User: How does a nanobody grip a site where acidic side chains lie among hydrophobic patches and exposed backbone? The target is a DUF6993 domain-containing protein from Micromonosporaceae.

Target: MVADPTGPQAGALPNHAGNNGWKQRHELSAADQRTGQKLAAQIRPRLEALRAAGDFAPASTQRALLDLGIKADAIEVTAMRPPTGQETPPTGAVYAVHFANVGCVIGDVRPERVMVEITGSAAEFGCLEPFSH

Starting nanobody: QVQLVESGGGLVQAGGSLRLSCAASGYTSSFRLMGWFRQAPGKEREGVAAMFTRSGTKLYADSVKGRFTISRDKGKNTVYLQMDSLKPEDTATYYCAAADSLFVSLGERHWGQGTQVTVSS

Computed backbone of the complex, before any changes:
């Protein structure tokens, strides 16, 4: 892997992890994979309830995660970013939950779906954003 | 600008102990996570331990649980890794890292230069 050309960029690259960084993620141990699956199973119903209610505010997603007992400093939720060349962000929220040393539960809450994905953190220390359209 | 400087590496016999330090300088108030990674020759970098900077909650790789302890000095922006019961497989370059955000695409990632730990049998 080329180390990266990725230094942080203002302007929010769609995939800042660099060309190779987005492909490289830490491998989760069997124990961490099981922990991630338990978290994902708890998270999905809460986020589906938000979607069913039409509630796509990032604060609502964050509250749902906090209500599961996930510590605040392990949670980050942000609005979706506008597609390249557009000003209006799509409706929805993108979230990450950091668990274990290198574990991430990531996804989004959008009018058309809820995504919940378990993955290892990126080689650059942190969670990659989920793929979205 | 942020700098992370590791120290405390060296050569130690199996069963021994070392304490690594990571001193952070610059604009450190935005850090969400600090942690330790290691890389042995021919292997990918792996996570060892991490700490959420506000709560102090600590996270460990399974391979080091019970042997390594991450801690923080509240009066200084310094994170430590106490390594006990060292094994030859702990031999690696150890890197300190800090992150401003849980998302790689947001905020900045900072890495130290690394310090060598060699555990002989």
């Amino acid at each position: 892997m080329v180390a990266d050309p990725t230094g942080p960029q203002a302007g929010a690259l769609p995939n800042h992890a660099g060309n190779n960084g987005w492909k490289q993620r830490h491998e989760l141990s069997a124990a961490d994979q099981r922990t991630g699956q338990k978290l994902a199973a708890q998270i999905r119903p809460r986020l589906e309830a938000l979607r069913a209610a039409g509630d796509f505010a990032p604060a609502s997603t964050q509250r749902a995660l906090l209500d599961l007992g996930i510590k605040a400093d392990a949670i980050e939720v942000t609005a979706m970013r506008p597609p390249t060349g557009q000003e209006t962000p799509p409706t929805g929220a993108v979230y990450a939950v950091h668990f274990a040393n290198v574990g991430c539960v990531i996804g989004d809450v959008r009018p058309e779906r809820v995504m919940v994905e378990i993955t290892g953190s990126a080689a650059e220390f942190g969670c990659l954003e989920p793929f979205s359209h | 600008q942020v700098q992370l400087v590791e120290s405390g590496g060296g050569l130690v016999q199996a069963g021994g102990s070392l304490r690594l330090s990571c001193a952070a300088s610059g604009y450190t108030s935005s850090f969400r996570l600090m942690g330790w990674f290691r890389q042995a020759p021919g292997k990918e970098r792996e996570g060892v331990a991490a700490m959420f900077t506000r709560s102090g909650t600590k996270l460990y790789a399974d391979s080091v649980k019970g042997r390594f302890t991450i801690s923080r000095d509240k009066g200084k922006n310094t994170v430590y890794l106490q390594m006990d019961s060292l094994k030859p497989e702990d031999t690696a370059t150890y890197y300190c890292a800090a992150a401003d955000s849980l998302f790689v695409s947001l905020g900045e990632r900072h890495w130290g230069q690394g310090t060598q730990v060699t555990v002989s049998s």

Expert: It has to cover the greasy surfaces while giving polar groups partners to replace water. Here the binder's CDR3 lies between the target's strands around E76 and its loop from E124 to E129, with CDR1, CDR2 and framework residues alongside. Numbering is sequential along each chain, not an antibody scheme. All structures and binding outcomes here are computed predictions, not measurements.

User: The first step is A50->V in CDR2, where alanine only grazes target N101. Does the binder attach better afterward?

Expert: Yes, it is predicted to attach better. Valine packs against target N101 and F125, so its extra methyl groups probably fill spare room. The mutation is carried forward.

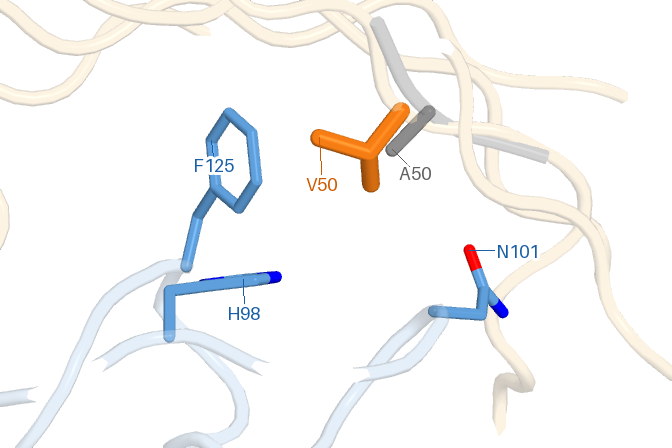
A50->V is shown with the old side chain gray, the new one orange, and target H98, N101 and F125 blue. In every panel, a dashed line is a polar contact in that particular model; the text goes by what most predictions agree on, which may be fewer bonds.

User: Binder S105 in CDR3 hydrogen-bonds to target E129. Should I prioritize S105->G?

Expert: No, predicted binding falls, so serine stays. Glycine merely brushes target R81. Losing the hydroxyl's bond likely hurts, and the loop may also loosen.

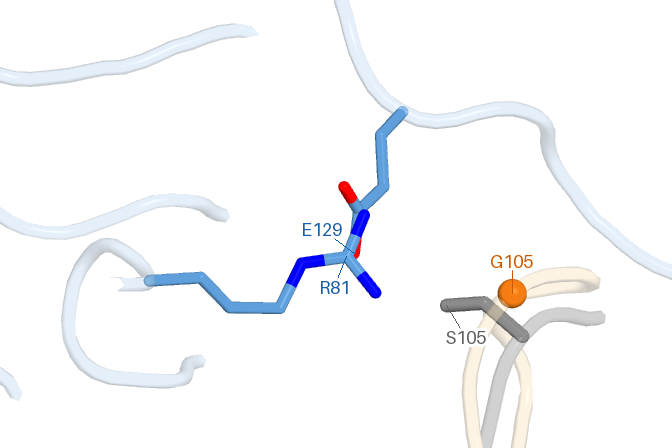
S105->G is shown with target R81 and E129.

User: Binder F52 in CDR2 rests on target D73, A74 and H98. Is it accurate to say F52->W outperforms the running best?

Expert: No, it underperforms by a wide margin in the prediction. No reliable bound arrangement emerges, perhaps because the larger indole does not fit.

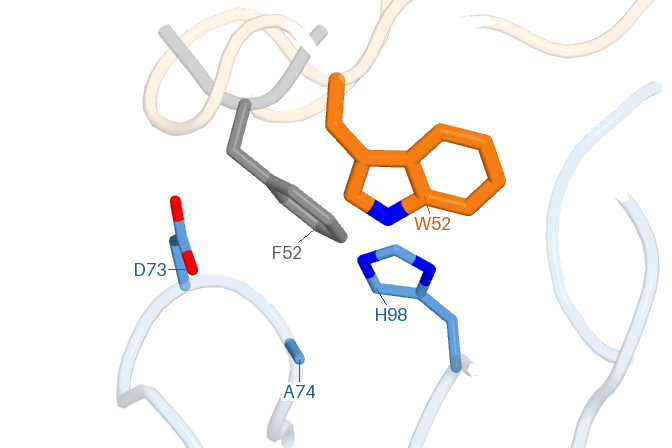
F52->W is shown with target D73, A74 and H98.

User: Say we introduce F103->G in CDR3, where the ring touches target E76, T78, V94, Y95, A96 and E129. Gain, loss or no real change?

Expert: A large predicted loss. The binder cannot be placed with confidence, which suggests that the ring anchors CDR3 on the target's strands.

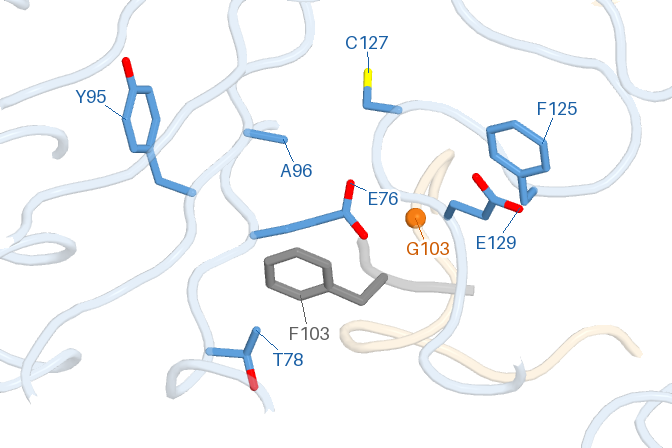
F103->G is shown with target residues including E76, T78, Y95 and A96.

User: Where does S105->Q, replacing the serine bonded to target E129, land relative to the running best?

Expert: Below it, as modelled. Glutamine lies against target L128 and E129 and bonds to the E129 backbone, while binder V104 loses its packing against target C127. Together with the glycine result, this suggests that a short hydrogen-bond donor fits best.

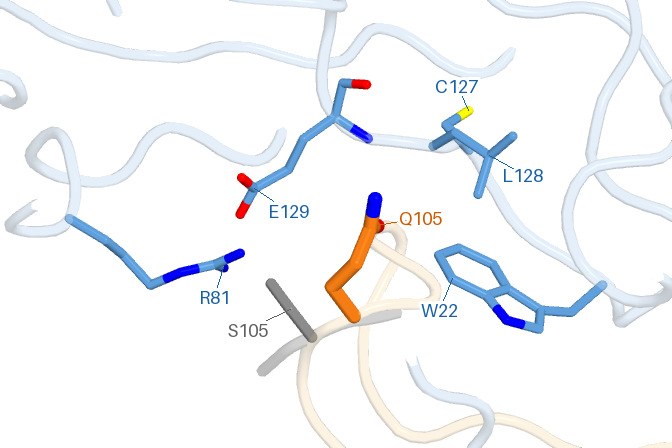
S105->Q is shown with target R81, C127, L128 and E129.

User: Binder V104 in CDR3 touches target E124, G126, C127 and L128, and pairs backbones with C127. Would V104->M make the binder better?

Expert: Probably not; predicted binding looks unchanged, so valine stays. Methionine keeps those contacts and reaches target A122. Binder R32 also gains a bond to the backbone of target A72, and binder L102 meets target A96, but the additions bring no evident benefit.

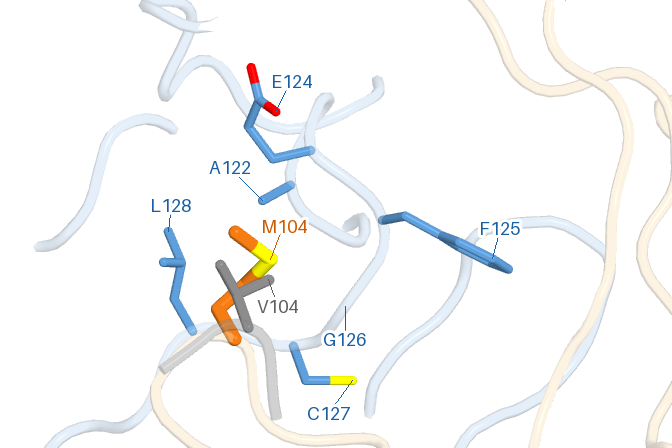
V104->M is shown with target A122, E124, G126, C127 and L128.

User: Binder L33 in CDR1 leans on target F125. Does the binder attach better after L33->M?

Expert: Yes, the computed attachment improves, and M33 joins V50 in the running best. Methionine still meets target F125, while binder V104 loses packing against target C127. These contacts do not explain the gain, though a flexible, unbranched chain may fit the ring more comfortably.

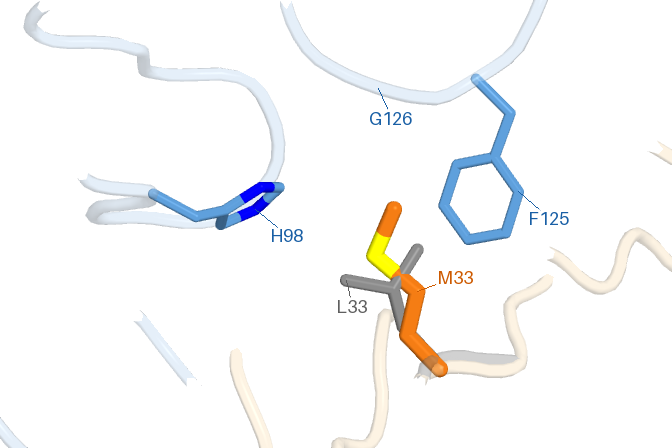
L33->M is shown with target H98, F125 and G126.

User: Binder L106 in CDR3 just skims target E76 and T78. Should I prioritize L106->F?

Expert: No, expected binding falls sharply. Phenylalanine makes fuller contact, with target T78, R81 and E129, but may cover charged groups without replacing their bonds to water.

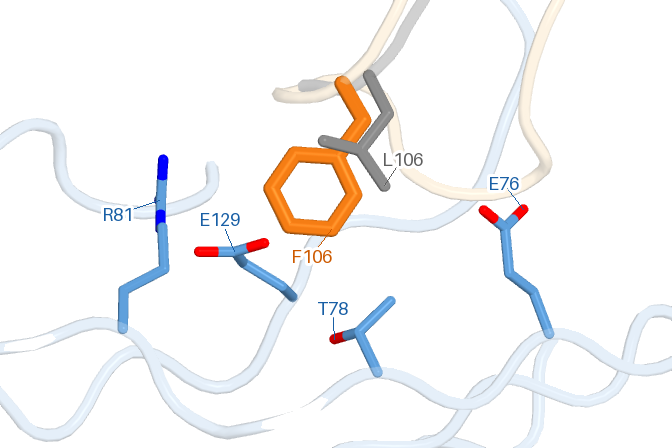
L106->F is shown with target E76, T78, R81 and E129.

User: Binder R32 in CDR1 forms a salt bridge with target E76 and bonds to the backbone of A72, D73 and I75. Is it fair to say R32->E outperforms the running best?

Expert: No, it is predicted to underperform badly, with no dependable complex. Glutamate cannot donate those hydrogen bonds and probably repels target E76.

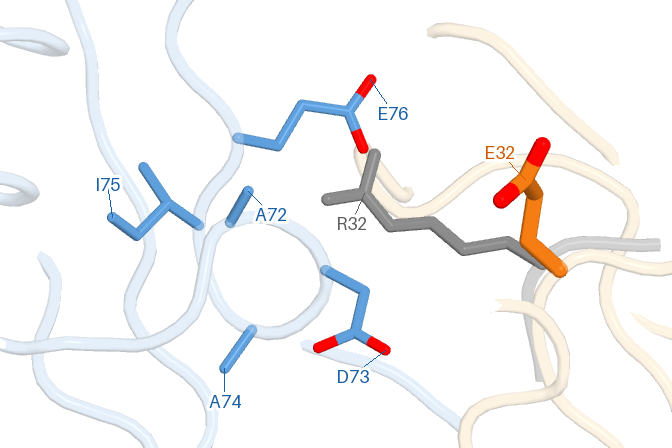
R32->E is laid onto the earlier design's pose beside target A72 through E76.

User: Binder A97 in CDR3 sits against target F125. With A97->L, is there a gain, a loss or no real change?

Expert: A large computed loss. The binder finds no convincing placement, and leucine plausibly takes up space that the target's ring needs.

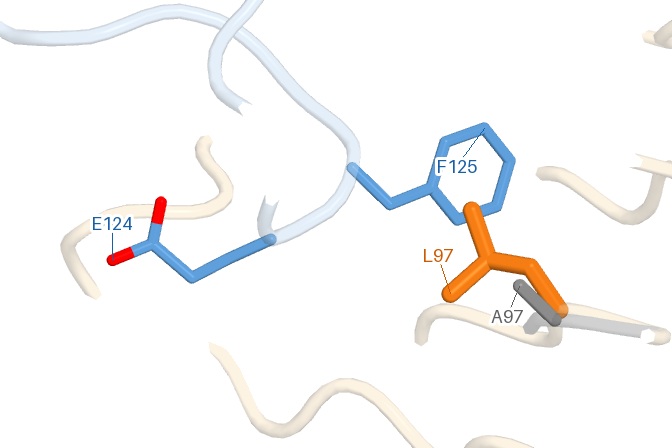
A97->L is laid onto the earlier design's pose beside target E124 and F125.

User: Binder R32 holds target E76 and the nearby backbone, while binder V50 touches target F125. Where does R32->Y with V50->A land?

Expert: Far below the running best in predicted binding, with no trustworthy bound structure. Tyrosine cannot form the salt bridge, and alanine undoes an earlier gain. Both may contribute, but this step cannot separate them.

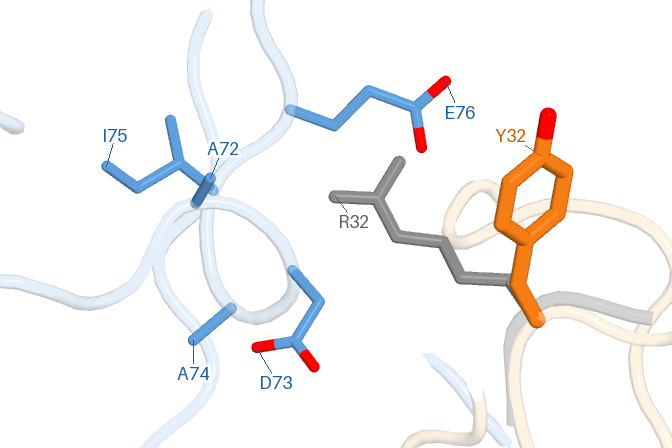
R32->Y is laid onto the earlier design's pose beside target A72 through E76.

User: Binder F103 covers the target's strands around Y95, and binder V104 lies along its loop at C127. Would F103->Y with V104->E make the binder better?

Expert: Probably not; the prediction looks far worse, and the binder's placement is uncertain. The added hydroxyl may be buried unfavorably, or the glutamate may be repelled by target E124 and E129. Neither mutation is isolated.

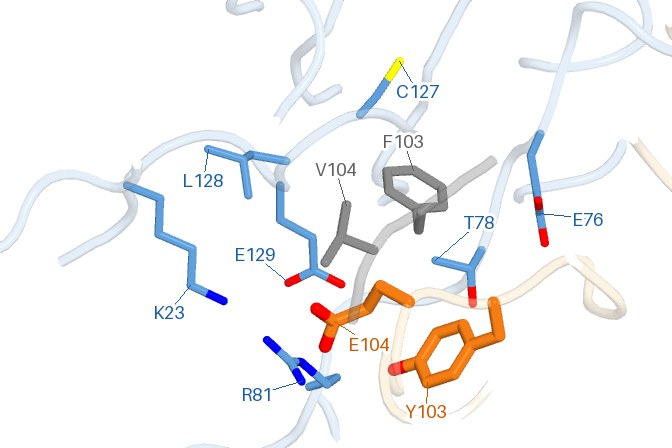
F103->Y and V104->E are laid onto the earlier design's pose near target E76, T78, C127, L128 and E129.

User: R32->Q replaces the arginine that engages target E76 and the adjacent backbone. Does the binder attach better?

Expert: No, it is predicted to attach far less well, without a settled bound position. Glutamine can donate hydrogen bonds but is shorter and neutral, so arginine's reach and charge probably matter.

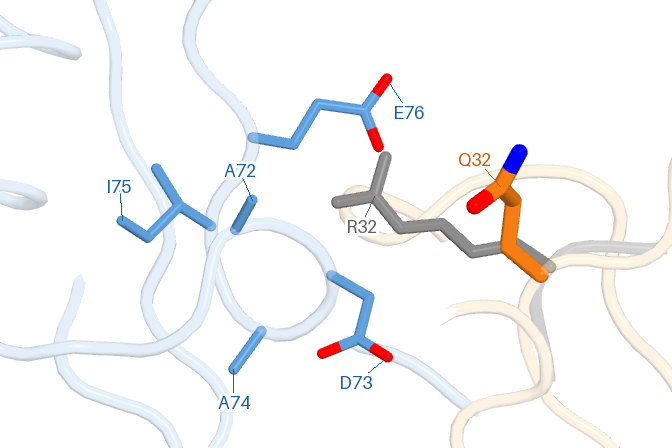
R32->Q is laid onto the earlier design's pose beside target A72 through E76.

User: Binder M33 touches target F125, and binder S101 in CDR3 hydrogen-bonds to target E76. Should I prioritize M33->S with S101->K?

Expert: No, modelled binding drops steeply, and no reliable complex emerges. Serine could leave the target's ring poorly covered, or lysine could crowd the interface.

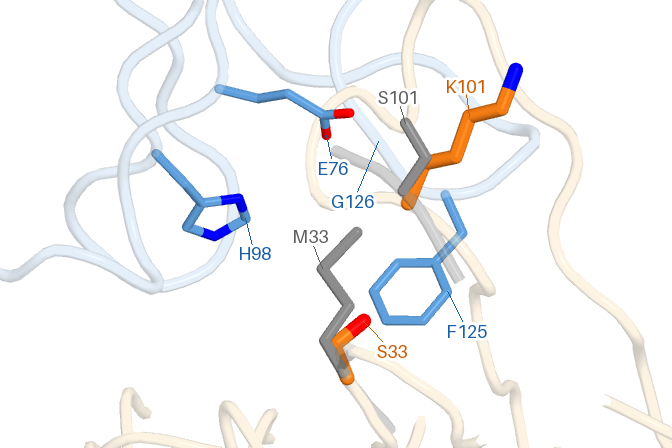
M33->S and S101->K are laid onto the earlier design's pose near target E76, H98 and F125.

User: Does S101->K alone, replacing that partner of target E76, outperform the running best?

Expert: No, it is predicted to underperform severely, again with no clear placement. Despite its complementary charge, lysine is probably too long for this spot. It is enough to cause a loss like the previous step's, leaving the effect of M33->S unknown.

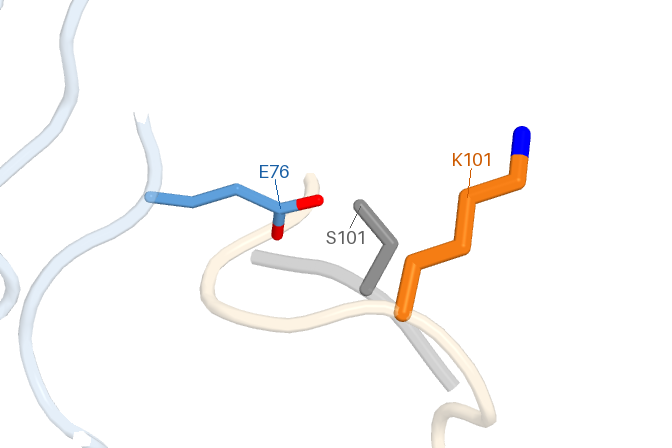
S101->K is laid onto the earlier design's pose beside target E76.

User: Binder L59 in CDR2 touches target A100 and bonds through its backbone to N101, while binder L106 grazes target E76 and T78. Say we combine L59->M and L106->K. Gain, loss or no real change?

Expert: A predicted gain, and both mutations enter the running best. Methionine packs against target H98 and A100. Lysine lies on target T78 and forms a salt bridge with E129, and binder F103 also picks up target T78. A positive charge plausibly suits this acidic edge better than phenylalanine does, though neither mutation can take sole credit.

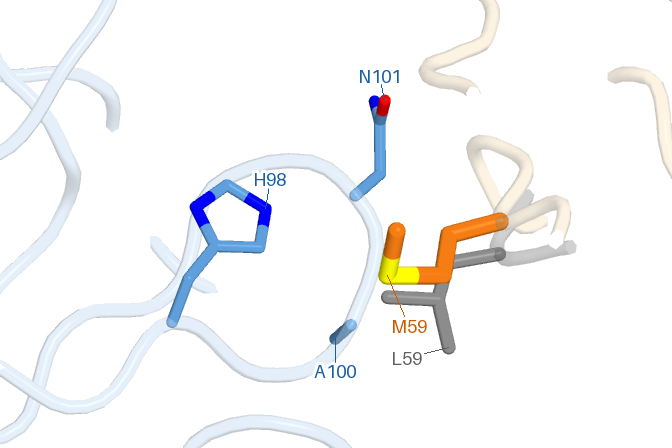
L59->M is shown with target H98, A100 and N101.

User: Binder V104 now contacts target E124, G126, C127 and L128. Where does V104->L land relative to the running best?

Expert: Below it in the prediction. Leucine keeps the backbone bond to target C127 but stops packing against it, while binder R109 gains contact with target F125. Since methionine is tolerated, shape is a likelier cause than size.

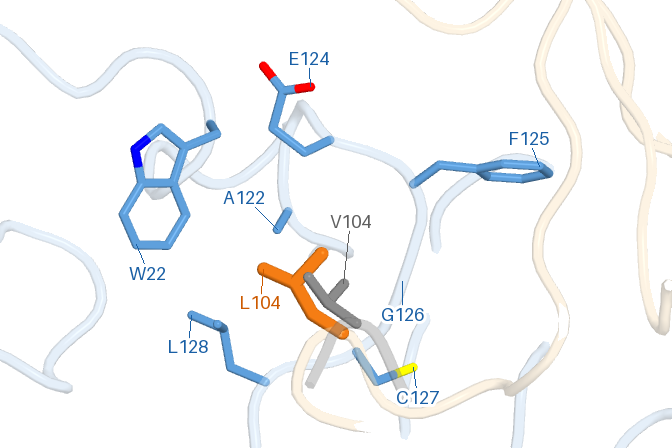
V104->L is shown with target E124 through L128.

User: Would F52->L, replacing the ring against target D73, A74 and H98, make the binder better?

Expert: Probably not; computed binding looks unchanged, so phenylalanine stays. Leucine keeps target D73 and A74 but loses H98, which binder M33 now touches. Binder R54 gains packing and a backbone bond with target D73, while binder W111 loses packing against target E124. These shifts may cancel out.

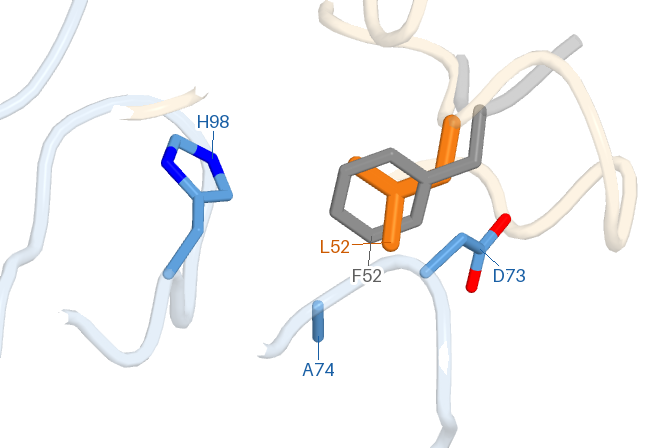
F52->L is shown with target D73, A74 and H98.

User: Which design is best overall, and what does this target want from a binder?

Expert: The best carries L33->M, A50->V, L59->M and L106->K. It is predicted to bind far better than the start, with a confidently modelled interface.

Its sequence: QVQLVESGGGLVQAGGSLRLSCAASGYTSSFRMMGWFRQAPGKEREGVAVMFTRSGTKMYADSVKGRFTISRDKGKNTVYLQMDSLKPEDTATYYCAAADSLFVSKGERHWGQGTQVTVSS

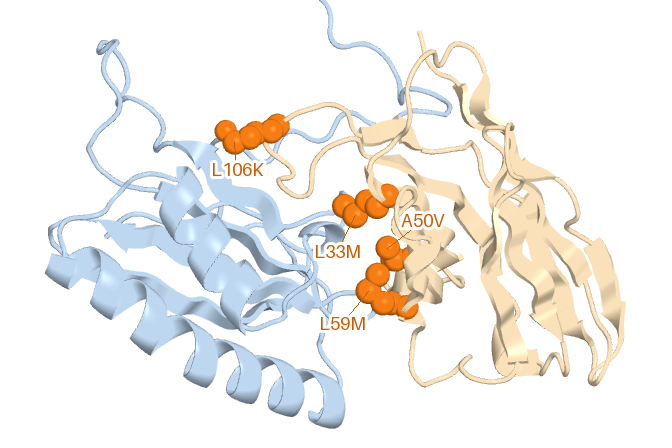
The final complex shows the target in pale blue, the binder in pale orange and the mutated side chains as orange spheres.

The predictions favor a binder that meets the target's acids with partners of suitable length. Target E76 takes the long, positive R32 and the small S101, while target E129 takes S105 and probably benefits from K106. Binder F103 supplies an aromatic anchor on the strands, and binder L102 and V104 pair backbones with target C127.

Around target F125, the predictions favor fitted hydrophobic side chains: methionine at binder position 33, valine at 50 and a small alanine at 97. Position 52 accepts phenylalanine or leucine, and 104 accepts valine or methionine. Methionine at 59 is supported only together with K106.

They weigh against replacing binder R32 or S105, removing the ring at 103, adding bulk at 52, 97 or 101, and placing leucine at 104 or phenylalanine at 106. Extra contact or positive charge appears to help only where the side chain fits.